The target was the 2-oxoglutarate dehydrogenase E2 component (dihydrolipoamide succinyltransferase) from Actinomycetes.

Target sequence: MAEILEVKVPHSGSVENVEINEWLVEVGATVEVDQVLADVSTDKVDTELVSPHAGRIVRLLFGEGDEVAVGTVVALMVAASVSEAEAEEALQGYRHASAE

Starting nanobody, numbered sequentially along the chain: QVQLVESGGGLVQAGGSLRLSCAASGRSSGNLSVGWFRQAPGKEREIVGAIDGAFGDTYYADSVRGRVTISRDYAQNTVYLQMNSLKPEDTAVYYCAAKRLGRGGPYYELEGYEYWGQGTQVTVSS

Structure prediction before any mutation:
């Protein structure tokens, strides 16, 4: 089963929350490490959320205008070679393991 | 900025099947929750089913449970409503609608759906 790669809001200084201003990628996009995924705002500055992985975006879990805590998973990815069918199977397993 | 276009409606005999499509376009349209609603003459608009934008959970109204399936093609940004074992009481205009994540309550409720398609007529003859 393919591995699901998490994109989290990174910790940065005393910042506790960010607002997602605009997603700059769509579900299905292939991205590189450090590629900008979103414009985000904190109470101090506007900045960018970048990808920690190379791969394909399979889910965006929050919408534009949402405020999320640092450390929150906001997107899910797979390696670019993973088929859509394999990704869907992996997402079901990911969700099951993450259920509380 | 999001546009939704339904297709696939038509006339079908009781017991038959139809697949409705809801093609979405526009910025950030790939992670919206999508609901299918219907409205028969003289009745209020009611939910048929919905698919959540985050993980793709599905909901089906009791009146159609077991007879419909919602699926999503992320590459084509299209949500499908497969309807089987159709009955005359399924005759209605069917609408797809979309809701942003985290807005307006649960994905399976009408409240918060802000983007609407034009509707497509489904007529089930006895």
């Amino acid at each position: 089963m393919a591995e699901i790669l998490e994109v989290k809001v990174p910790h940065s200084g005393s910042v506790e929350n960010v607002e997602i201003n605009e997603w700059l990628v769509e579900v299905g996009a292939t991205v590189e490490v450090d590629q900008v995924l979103a414009d985000v705002s904190t109470d101090k500055v506007d900045t960018e959320l970048v990808s920690p992985h190379a791969g394909r975006i399979v889910r965006l879990l929050f919408g534009e205008g949402d405020e999320v805590a640092v450390g929150t998973v906001v997107a899910l990815m797979v390696a670019a070679s993973v088929s859509e069918a394999e990704a869907e199977e992996a997402l079901q397993g990911y969700r099951h393991a993450s259920a509380e | 900025q999001v546009q939704l276009v339904e297709s696939g409606g038509g006339l079908v005999q009781a017991g038959g099947s139809l697949r409705l499509s809801c093609a979405a376009s526009g910025r950030s349209s790939g992670n919206l929750s999508v609901g299918w609603f219907r409205q028969a003459p003289g009745k209020e608009r009611e939910i048929v089913g919905a698919i959540d934008g985050a993980f793709g959970d599905t909901y089906y109204a009791d009146s159609v449970r077991g007879r419909v399936t919602i699926s999503r093609d992320y590459a084509q940004n299209t949500v499908y409503l497969q309807m089987n074992s159709l009955k005359p009481e399924d005759t209605a205009v069917y609408y797809c609608a979309a809701k942003r994540l985290g807005r307006g309550g649960p994905y399976y409720e009408l409240e918060g759906y802000e983007y609407w398609g034009q509707g497509t007529q489904v007529t089930v003859s006895s």

All structures and binding outcomes described here were computational predictions, and none was measured experimentally.

## Trial 1: F55Y and G102R

In the starting nanobody, F55 of CDR2 lay against target residues L61, L76, Y94 and R95, while G102 of CDR3 had no stable partner. Variant F55Y/G102R was predicted to be an improved binder and became the parent.

Y55 retained contact with the target's L61 and R95. R102 hydrogen-bonded to the L61 backbone, rested against F62 and formed a salt bridge with D66, while binder R27 gained a salt bridge to target E64. A long cationic side chain plausibly suited this acidic, partly hydrophobic patch, although neither mutation was tested alone.

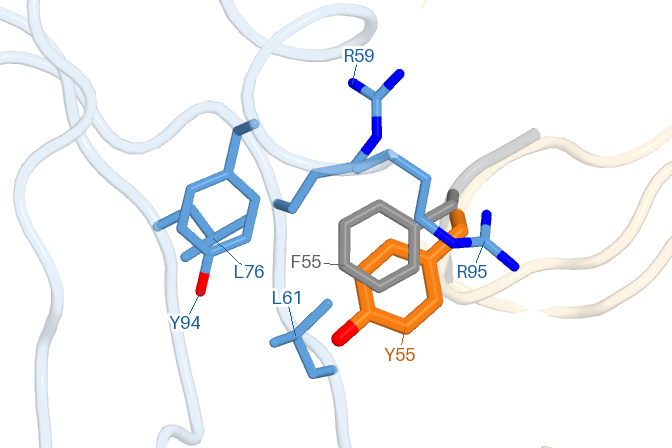
F55Y, with the old side chain in gray, the new in orange, and target residues R59, L61, L76, Y94 and R95 in blue. In every panel, a dashed line is a polar contact in that particular model; the discussion ignores those that don't recur across predictions.

## Trial 2: Y55N

The parent's Y55, which contacted target L61 and R95, was replaced by asparagine. Following Y55N, predicted binding was greatly reduced, and the tyrosine was kept. The variant could not be placed reliably on the target. A small amide probably could not replace the broad ring surface offered to the leucine and arginine.

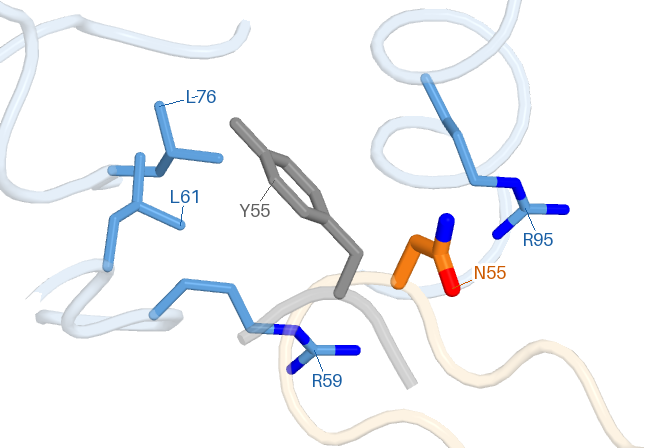
Y55N with target residues R59, L61, L76 and R95.

## Trial 3: D52E and E114Q

Neither D52 in CDR2 nor E114 in CDR3 touched the target consistently. With D52E and E114Q, modelled binding improved, and both were carried forward.

The new residues also lacked steady partners. Elsewhere, binder R27 gained a hydrogen bond to the target's N21 backbone and packing against E64, and binder S28 bonded to the W23 backbone. Removing a negative charge may have helped against an acidic target, but any effect appeared indirect and could not be assigned to either mutation.

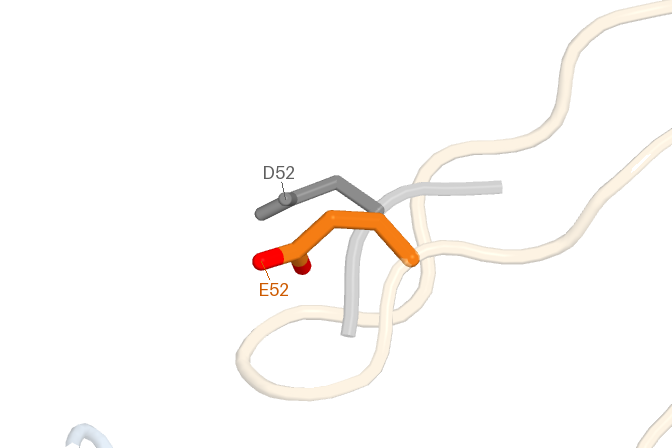
D52E, with no target residue near enough to be drawn.

## Trial 4: R27Y and D57E

R27 in CDR1 formed salt bridges with target E22 and E64 and bonded to the N21 backbone, while D57 in CDR2 paired with target R95. Variant R27Y/D57E was modelled as a severely compromised binder and was discarded.

No dependable complex emerged. Tyrosine could not supply the charge that complemented the glutamates, and the longer E57 may have fitted R95 less well, but their contributions were not separated.

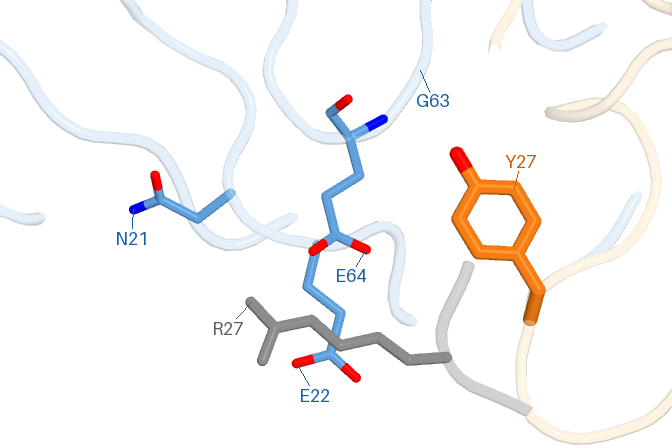
R27Y, overlaid on the parent's pose, with target residues N21, E22, G63 and E64.

## Trial 5: A54V

A54 in CDR2 hydrogen-bonded through its backbone to target R59 and touched L61. Following A54V, computed binding was enhanced, and the variant became the parent.

Valine preserved these interactions and added packing against R59, suggesting that a slightly larger nonpolar group better filled the space beside R59 and L61. The binder's S28 exchanged its bond to target W23 for one to E26, N31 shifted its packing from L60 to R59, and the Y55 backbone bonded to Q92. Binder R27 lost its bond to N21.

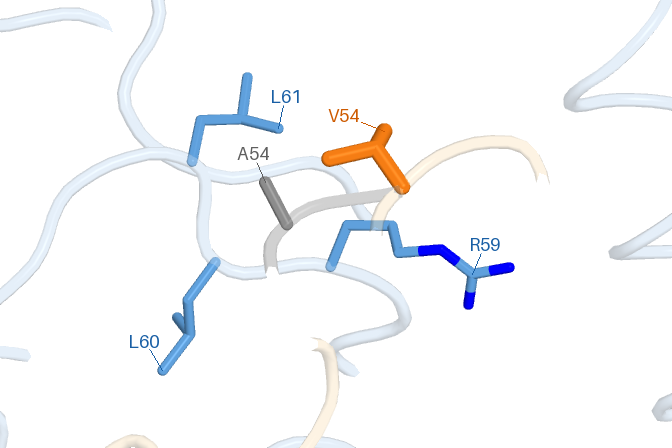
A54V with target residues R59, L60 and L61.

## Trial 6: S29G and R103F

S29 in CDR1 only grazed target E26, whereas R103 in CDR3 now held a salt bridge with target D66. For S29G with R103F, predicted binding weakened, and the parent was retained.

G29 formed a main-chain hydrogen bond with target E64, but F103 found no lasting partner. Binder R100 took over D66 and N31 bonded backbone to backbone with L60, while the contacts from binder S28 to E26 and L101 to F62 disappeared. Either the lost charge or a more flexible CDR1 could have been responsible.

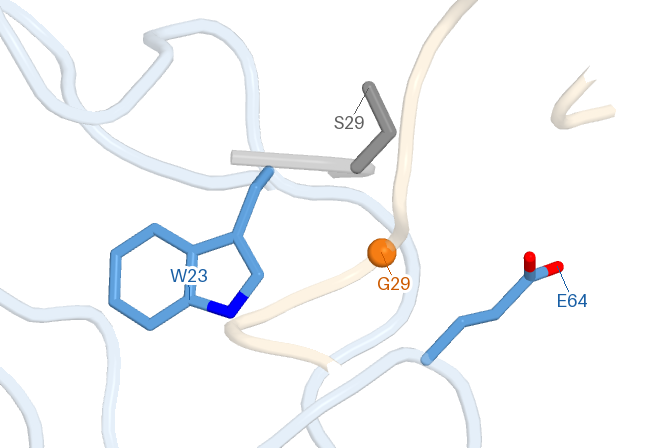
S29G, with the parent overlaid on the new pose, and target residues W23 and E64.

## Trial 7: N31D

N31 in CDR1 lay against target V27 and R59 and hydrogen-bonded to the L60 backbone. Variant N31D was predicted to be a poorer binder and was not kept.

D31 instead sat against target F62 and bonded to the G63 backbone, close to the like-charged D66. Binder R27 and R100 lost their bonds to E64, and L101 left F62. Aspartate lacks the amide's hydrogen-bond donor, and this, together with charge repulsion, probably disfavored the substitution.

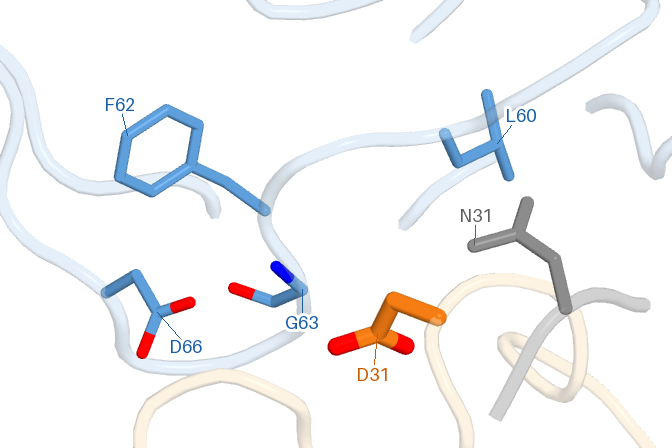
N31D, with the parent overlaid on the new pose, and target residues L60, F62, G63 and D66.

## Trial 8: S33N

S33 in CDR1 had no persistent contact with the target. Following S33N, predicted binding was enhanced, and the mutation joined the parent. N33 likewise stayed clear of the target, while binder R100 lost its bond to the E64 backbone and L101 its contact with F62. The contacts therefore did not explain the gain.

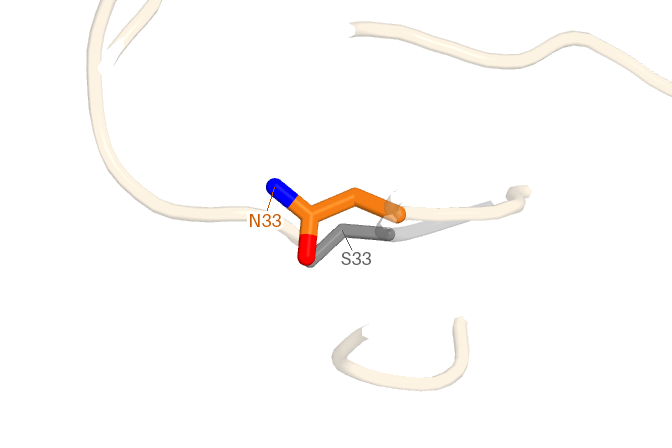
S33N, with no target residue within drawing range.

## Trial 9: N31G

In the new parent, N31 still rested on target R59 and bonded to the L60 backbone. With N31G, modelled binding fell sharply, so asparagine remained. Glycine made no steady contact. Taken with N31D, this suggested that the neutral amide helped anchor CDR1 to the target strand.

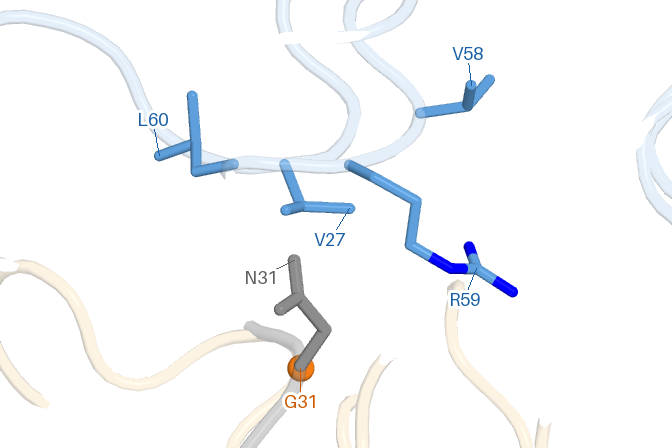
N31G with target residues V27, V58, R59 and L60.

## Trial 10: Y55H

Y55 lay against the target's helical R95 and bonded through its backbone to Q92. Variant Y55H was computed to be a much weaker binder and was rejected. Its position on the target was uncertain. Histidine is aromatic but smaller and more polar than phenylalanine or tyrosine, so the site appeared to need a larger, more hydrophobic ring.

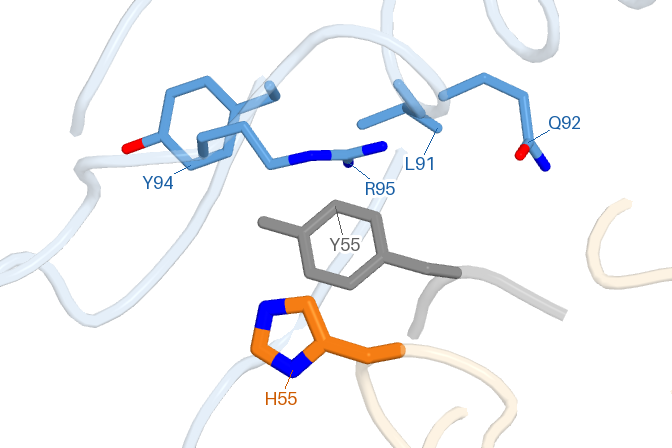
Y55H with target residues L91, Q92, Y94 and R95.

## Trial 11: N31Y and Y55R

This trial altered both N31, which contacted target R59 and L60, and Y55, which contacted Q92 and R95. Following N31Y and Y55R, predicted binding was greatly reduced, and neither was adopted.

The prediction gave no trustworthy arrangement of the complex. Tyrosine may have crowded the strand, and arginine may have been repelled by target R95, although the pairing left the cause unresolved.

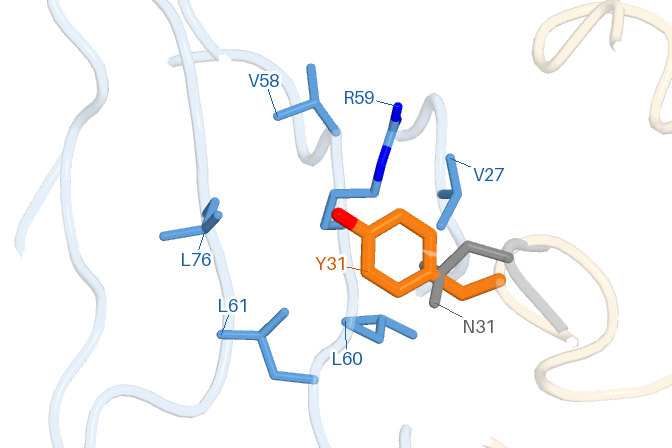
N31Y, overlaid on the parent's pose, with target residues V27, V58, R59, L60, L61 and L76.

## Trial 12: V54D

V54 nestled against target R59 and L61, with its backbone bonded to R59. When it became aspartate, computed binding deteriorated severely, and valine was retained. No reliable binding mode was found. Despite the nearby arginine, the site seemed to favor nonpolar packing, probably because a carboxylate is costly to bury beside leucine.

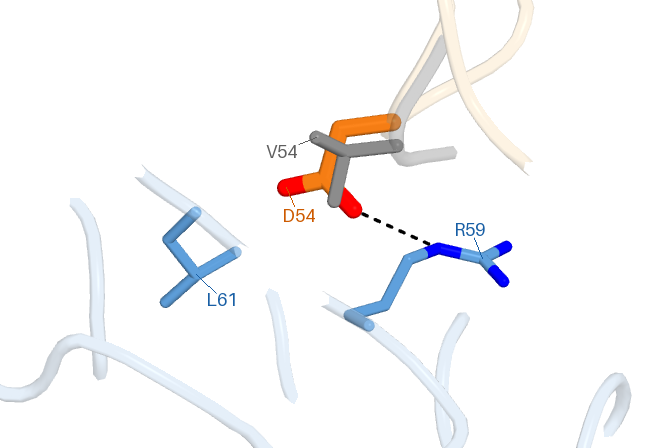
V54D with target residues R59 and L61.

## Trial 13: V54W and R102F

V54, beside target R59 and L61, was mutated together with R102, which bonded to the L61 backbone and lay against F62. Variant V54W/R102F was predicted to be a severely compromised binder and was set aside.

Its placement was again unresolved. Tryptophan may have been too bulky for a site that accepted alanine and valine, while phenylalanine removed a charge near acidic target residues. Neither effect was isolated.

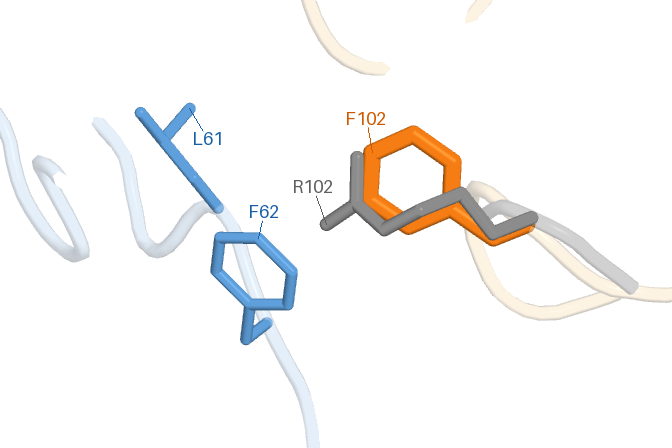
R102F, overlaid on the parent's pose, with target residues L61 and F62.

## Trial 14: N31A and R102L

N31 and R102 hydrogen-bonded to the target backbone at L60 and L61, and contacted R59 and F62, respectively. Following N31A and R102L, modelled binding was strongly reduced, and the parent stood.

The nanobody shifted, with A31 bonding backbone to backbone with target L60 and L102 touching F62 and D66. Binder R100 engaged E64 and D66, but the contacts from binder R27 to E64, S28 to E26 and V54 to R59 were lost. Removing the amide and the charge together probably disturbed the alignment of the loops.

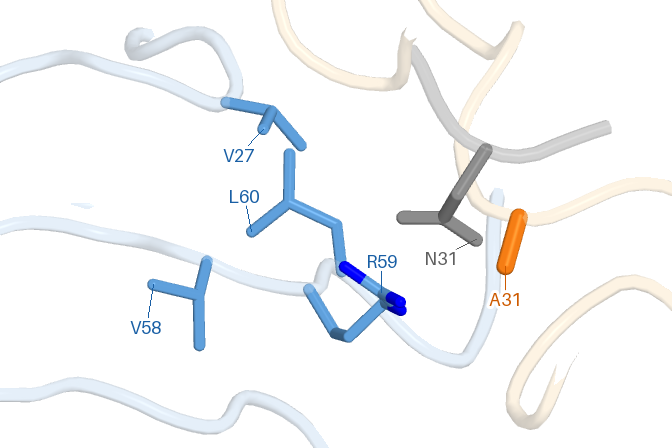
N31A with target residues V27, V58, R59 and L60.

## Trial 15: L101H

L101 in CDR3 rested against target L61. With L101H, predicted binding declined, and leucine was kept. Histidine still touched L61, so the loss probably reflected a poorer match between a polar ring and an aliphatic side chain.

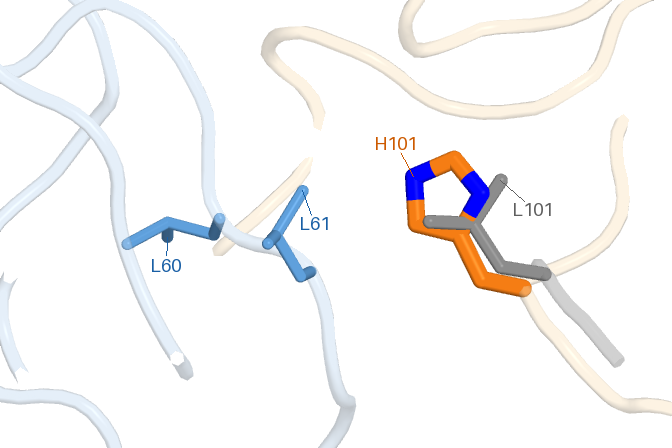
L101H with target residues L60 and L61.

## Trial 16: R102K

R102, which bonded to the target's L61 backbone and contacted F62, was exchanged for lysine. Variant R102K was predicted to be roughly equivalent to the parent, which was retained. Lysine kept the F62 contact without the hydrogen bond, suggesting that this bond was dispensable when a long, cationic side chain remained.

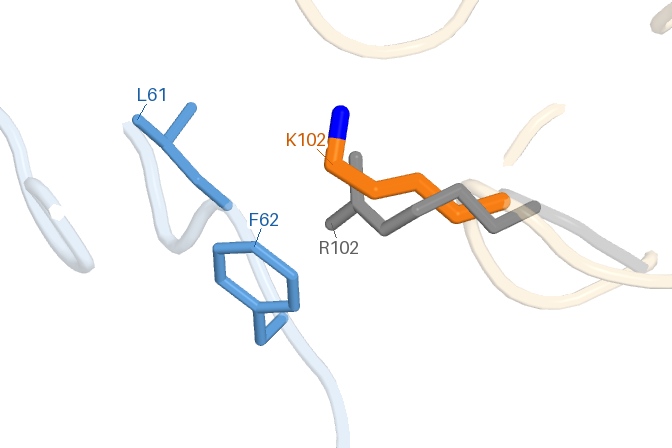
R102K with target residues L61 and F62.

## The final design and the target's preferences

The best design arose in trial 8 and carried S33N, D52E, A54V, F55Y, G102R and E114Q. It was predicted to bind far better than the starting nanobody, with a confidently modelled interface.

Final sequence: QVQLVESGGGLVQAGGSLRLSCAASGRSSGNLNVGWFRQAPGKEREIVGAIEGVYGDTYYADSVRGRVTISRDYAQNTVYLQMNSLKPEDTAVYYCAAKRLRRGGPYYELEGYQYWGQGTQVTVSS

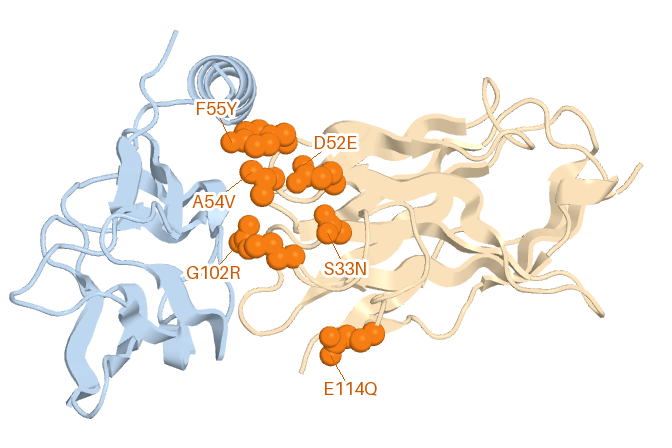
The final complex, with the target in pale blue, the binder in pale orange and side chains differing from the start as orange spheres.

The predictions favored a binder centered on the target's R59 to F62 segment. The clearest preferences were for a neutral asparagine at binder position 31, a compact nonpolar valine at 54 and leucine at 101. Position 55 favored a large aromatic ring, tyrosine or phenylalanine, against target R95, and position 102 accepted arginine or lysine beside F62.

Around this center, the favored design paired binder R27 with target E22 and E64, R103 with D66, and D57 with R95, although these positions were changed only in combination. The binder's S28 backbone bonded to target E26, while framework Y74 met R59 and E88, and A75 touched E84.

The predictions argued against acidic residues at binder positions 31 or 54, glycine at 31, smaller polar residues at 55 and histidine at 101. With less certainty, they also disfavored bulky rings at 31 or 54 and the removal of positive charge from 27, 102 or 103.